Target sequence: MTAPQSDRGTGEREQFLRWLEGTLHAAELALHDGDAEPRRALWSRQEPVSVLGAWRTAIGQEEVGALFTDLGRSFSECTSYSFELLAYDVVGDMAYTAGLEHTSTSVDGEPRTYTLRATQVYRREDGAWRVVHRHGDTVVVEPAATPVSPPEWAATTTGGGSA

Starting binder sequence: MIDYPELELRFPDGSTVTIAAHRAKDGLVRLYGVLVYDDDDDPDRLHVKDKRSRGADLAEAAARFRRESRSPLRREALRAFLRELERAQ

The target was a bacterial DUF4440 domain-containing protein, and the binder an 89-residue minibinder. The site ran along a helical stretch of the target, from Glu14 to Asp33, and took in loop residue Asp35 and the segment from Glu77 to Thr79. The binder laid four strands against this surface, where nonpolar target residues such as Leu17, Ala26, Leu29 and Ala30 sat among polar ones such as Arg18, Glu21 and His25. All structures and binding outcomes described here were computed, and none was measured. Each mutant was made from, and compared with, the best design so far, called the current lead, which at the outset was the starting binder.

Serine in place of Asp50, on the binder's fourth strand, was predicted to destabilize the complex greatly. The aspartate had formed a hydrogen bond to target His25 and rested against both His25 and Leu29. The mutant could not be placed on the target with confidence, so its contacts were unknown. Serine is shorter and uncharged, and may have been a poorer partner for the histidine in this arrangement. Asp50 was retained.

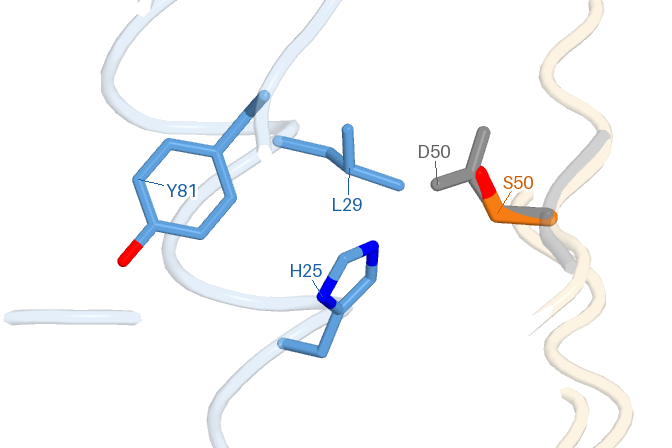
Serine (orange) in place of binder Asp50 (gray), laid onto the current lead's pose, with target His25, Leu29 and Tyr81 in blue. These views use one predicted model apiece and draw its polar contacts as dashes; the discussion ignores those that don't recur across predictions.

Lysine in place of Arg10, on the first strand, scored about level with the current lead. The arginine had lain near the like charge of target Arg18, whereas the lysine made no consistent contact. Losing that potentially repulsive approach brought no evident benefit, and the edit was not carried forward.

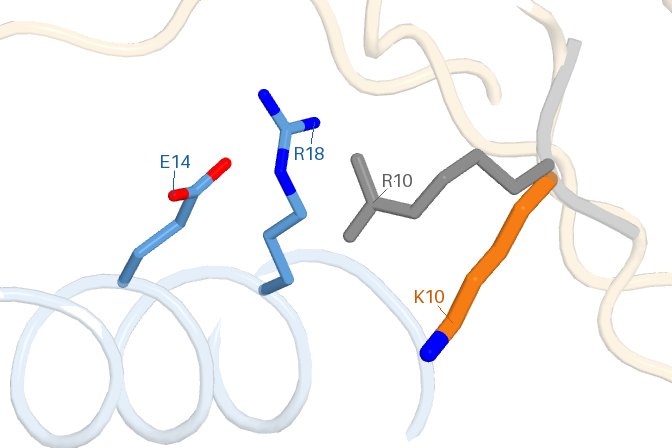
Lysine in place of binder Arg10, with target Glu14 and Arg18.

A mutant with proline in place of Thr18 and alanine in place of Arg52 scored far below the current lead and was dropped. Binder Thr18, on the second strand, had only grazed target Gly22 and Thr23. Binder Arg52, on the fourth, had lain against target Leu29, Cys78 and Thr79 and hydrogen-bonded to the backbone of the latter two. No reliable pose emerged for the mutant. An alanine side chain cannot make those bonds, and proline can disrupt a strand, so either edit or both could have been responsible.

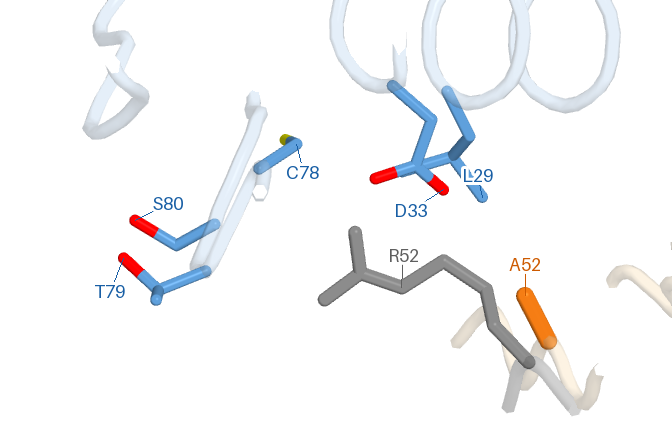
Alanine in place of binder Arg52, laid onto the current lead's pose, with target Leu29, Asp33, Cys78, Thr79 and Ser80.

Serine in place of both Asp38 and Asp50 gave a predicted loss, and neither edit was kept. Binder Asp38, on the third strand, had formed a salt bridge with target Arg18 while lying near the like charge of Glu14; Ser38 had no stable partner. Binder Ser50 preserved the aspartate's contacts with target His25 and Leu29 and added hydrogen bonds to the backbone of Tyr81, but the pose had shifted. Binder Arg45 and Leu46 now reached target Leu86 and Leu85, respectively. The hydrogen bonds from binder Glu6 and Gly14 to target Thr23 and Arg18 disappeared, as did the packing of binder His22 against target Asp35. The new contacts apparently did not repay those given up, although the loss was smaller than with Ser50 alone.

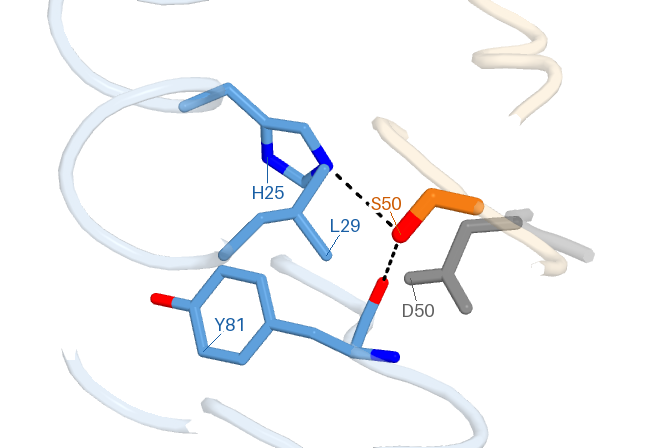
Serine in place of binder Asp50, with the earlier binder laid onto the new pose beside target His25, Leu29 and Tyr81.

With lysine in place of Ala24 and serine in place of Asp50, the mutant was far less likely to bind, by the model. Binder Ala24, on the second strand, had made no lasting contact, while Asp50 had engaged target His25 and Leu29. The mutant's placement was uncertain. Because Ser50 alone had produced a similarly large loss, the effect of the lysine could not be judged. Both edits were set aside.

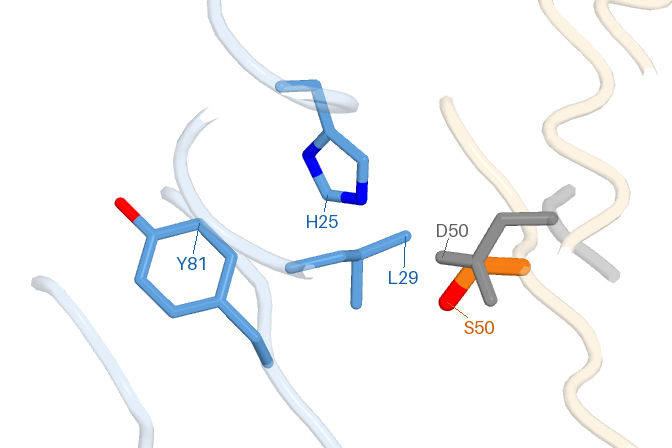
Serine in place of binder Asp50, shown with target His25, Leu29 and Tyr81.

Phenylalanine in place of Val34, on the third strand, produced a large predicted loss and was rejected. The valine had nestled against target His25 and Ala26, in the middle of the helical stretch, and the mutant yielded no dependable pose. The aromatic ring was probably too bulky for the space between sheet and helix.

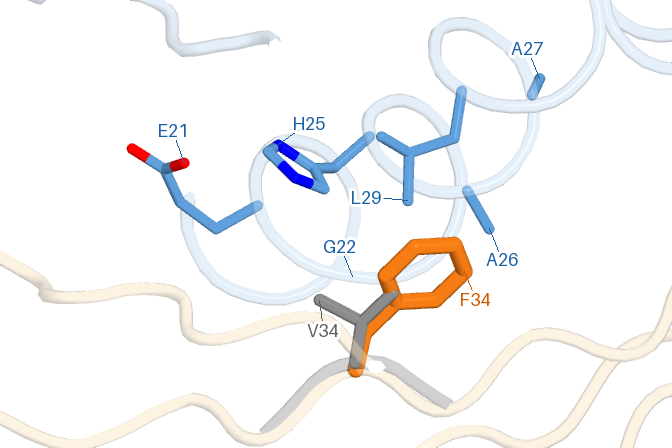
Phenylalanine in place of binder Val34, laid onto the current lead's pose, with target Glu21, Gly22, His25, Ala26 and Leu29.

Serine in place of Val34 scored far below the current lead. The model again found no convincing placement. A small hydroxyl side chain would offer target His25 and Ala26 less nonpolar surface, and serine favors strands less than valine does. Together, the two mutants suggested a need for a compact hydrophobic residue, and Val34 stayed.

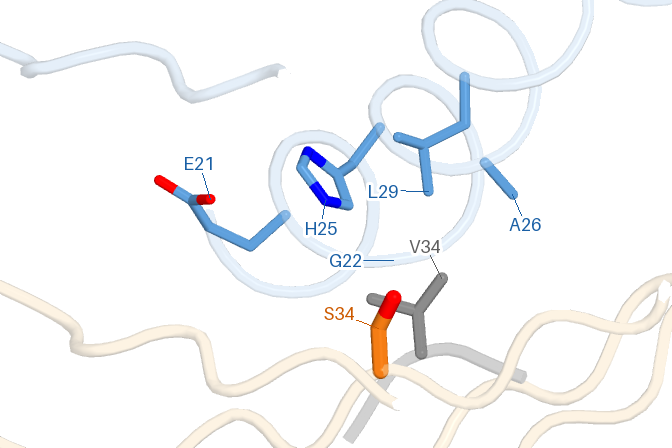
Serine in place of binder Val34, with target Glu21, Gly22, His25, Ala26 and Leu29.

Asparagine in place of Val36, further along the third strand, was predicted to destabilize the complex severely. The valine had packed against target Glu21, and the mutant's contacts could not be established. Although glutamate ends in a charge, its methylene groups offer a nonpolar surface. A polar amide may have suited that surface poorly or weakened the strand. The edit was discarded.

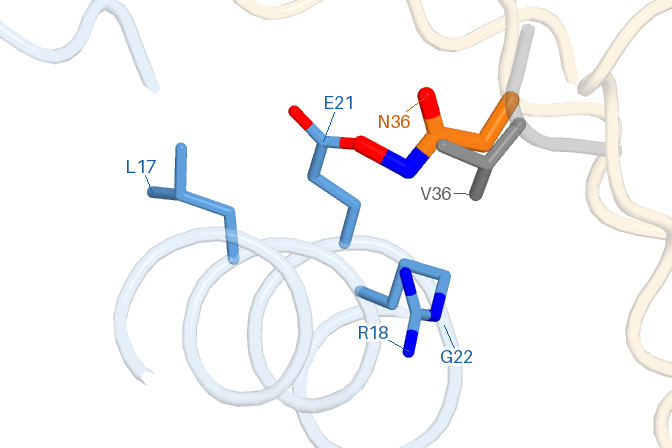
Asparagine in place of binder Val36, with target Leu17, Arg18, Glu21 and Gly22.

Glutamine in place of Tyr32, also on the third strand, made binding much less likely, by the model. The tyrosine had covered target Leu29 and Ala30 and hydrogen-bonded to Asp33; the mutant had no well-defined pose. Glutamine can form hydrogen bonds, but it lacks the broad ring and reach that presumably let tyrosine do both jobs. Tyr32 was retained.

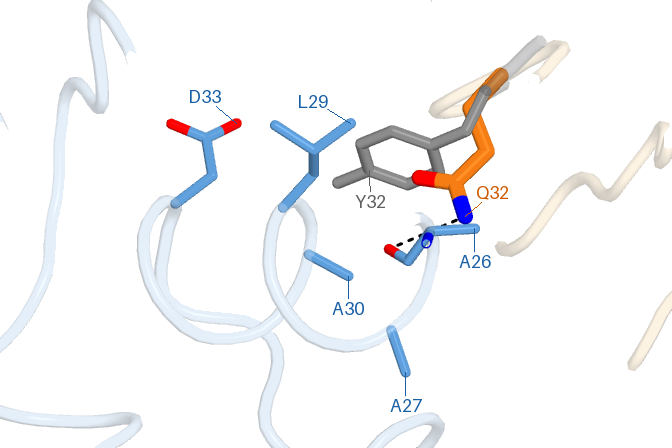
Glutamine in place of binder Tyr32, with target Ala26, Leu29, Ala30 and Asp33.

Glycine in place of Leu46, on the fourth strand, scored below the current lead and was not adopted. The leucine had leaned on target Leu17 and Arg18, and the mutant could not be positioned reliably. Removing the side chain would eliminate that packing, and the flexibility of glycine may also have loosened the strand.

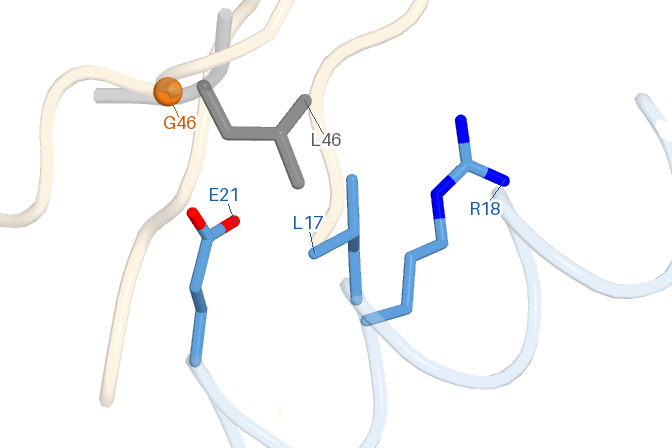
Glycine in place of binder Leu46, with target Leu17, Arg18 and Glu21.

Threonine in place of Arg10 left the prediction essentially unchanged. The edit removed the positive charge beside target Arg18, but the threonine found no regular partner. Any repulsion between the two arginines therefore seemed to cost little, and the current lead stood.

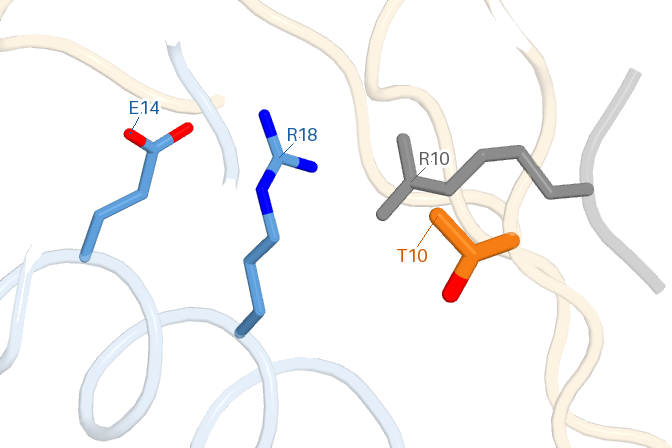
Threonine in place of binder Arg10, with target Glu14 and Arg18.

Leucine in place of Arg10 gave neither a clear predicted gain nor a loss. Where the arginine had approached target Arg18, the leucine made no persistent contact. Charged, polar and hydrophobic replacements had all behaved alike, suggesting that this position contributed little to the starting interface. Arg10 remained.

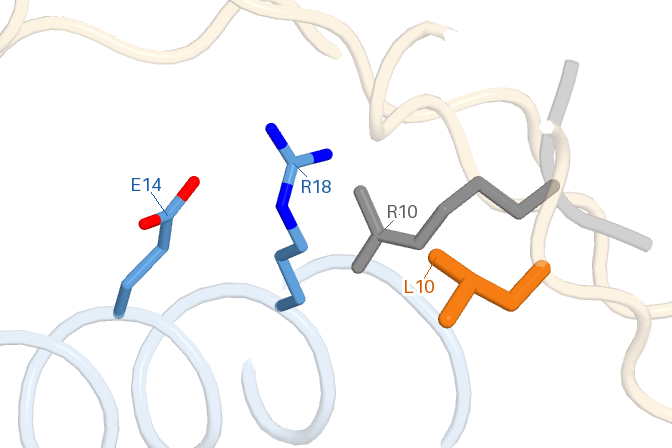
Leucine in place of binder Arg10, with target Glu14 and Arg18.

Leucine in place of Ala20, together with proline in place of Asp38, was predicted to stabilize the complex. On the binder's second strand, Ala20 had made no consistent contact, whereas Leu20 reached target Ala26 and Pro38. The binder's own new Pro38 had no stable partner, so both the salt bridge to target Arg18 and the like-charge approach to Glu14 were gone. Binder Asp50 also ceased to pack against target His25. The added hydrophobic contact was a plausible source of the gain, but neither edit was tested alone. This mutant became the current lead, carrying both edits forward.

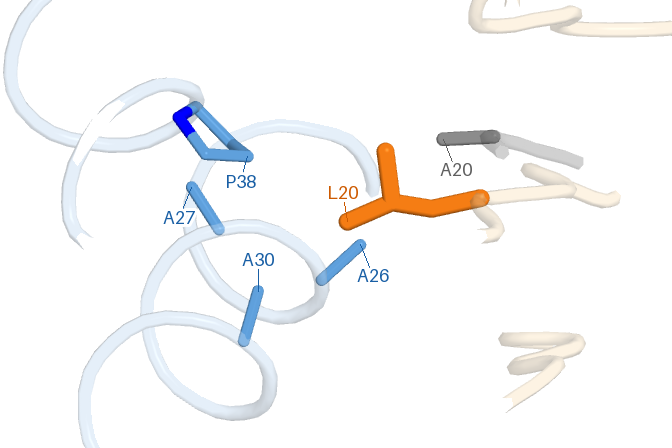
Leucine in place of binder Ala20, with target Ala26, Ala27, Ala30 and Pro38.

Glycine in place of Ala24 scored above the current lead. Neither residue touched the target consistently, although binder Asp50 recovered its packing against target His25. Glycine may have let the backbone settle differently, but contacts at the edited position did not explain the gain. The mutant became the current lead, with Gly24 joining Leu20 and Pro38.

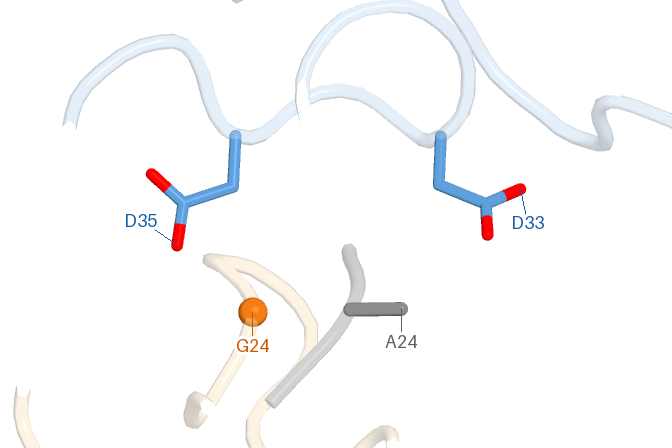
Glycine in place of binder Ala24, with target Asp33 and Asp35.

Valine in place of His22, on the second strand, brought a large predicted gain. The histidine had contacted target Ala30 and Asp35 and hydrogen-bonded to the latter, whereas the valine kept only the packing against Asp35. Elsewhere, the binder's loop residue Tyr4 came to rest on target Glu37, Pro38 and Ala41. The smaller, strand-favoring side chain may have let this edge of the binder fit more closely, outweighing the lost hydrogen bond. The edit was kept.

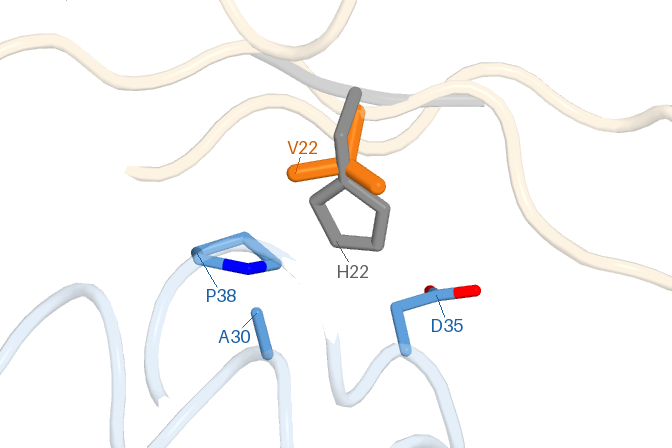
Valine in place of binder His22, with target Ala30, Asp35 and Pro38.

This mutant, carrying Leu20, Val22, Gly24 and Pro38, was the best design overall. It scored far above the starting binder, and its interface was predicted with confidence.

Final binder sequence: MIDYPELELRFPDGSTVTILAVRGKDGLVRLYGVLVYPDDDDPDRLHVKDKRSRGADLAEAAARFRRESRSPLRREALRAFLRELERAQ

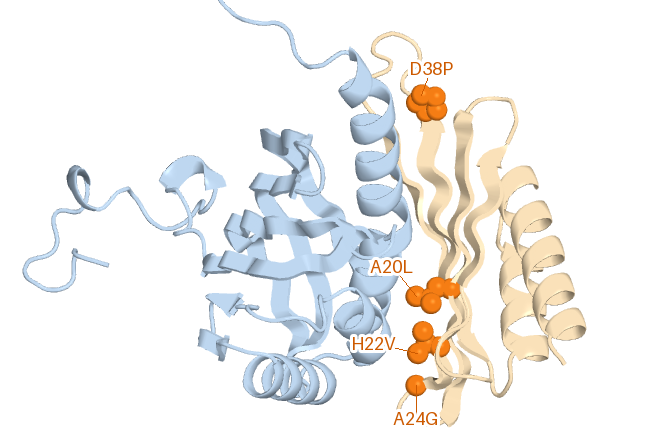
The whole final complex, with the target in pale blue, the binder in pale orange and the side chains that differ from the start as orange spheres.

Against this target, the predictions favored a sheet with well-fitted nonpolar side chains facing the helix. On the binder, that meant an aromatic ring with a hydroxyl at position 32 for target Leu29, Ala30 and Asp33, compact valines at 34 and 36 for target His25, Ala26 and Glu21, and leucine at 46 for target Leu17 and Arg18. Aspartate at binder position 50 was preferred to serine beside target His25. Binder Arg52, which bonded to the backbone of target Cys78, also appeared worth keeping, though it was changed only alongside another edit.

On the binder's second strand, the predictions favored valine at 22, glycine at 24 and leucine at 20, the last tested only with proline at 38. With these in place, binder Leu20 and Tyr4 extended the interface to the patch around target Pro38. Binder position 10 tolerated every replacement tried in the starting design. The edits to avoid, by the model, were a bulky or small polar residue at 34, an amide at 32 or 36, glycine at 46, serine at 50, and proline at 18 combined with alanine at 52.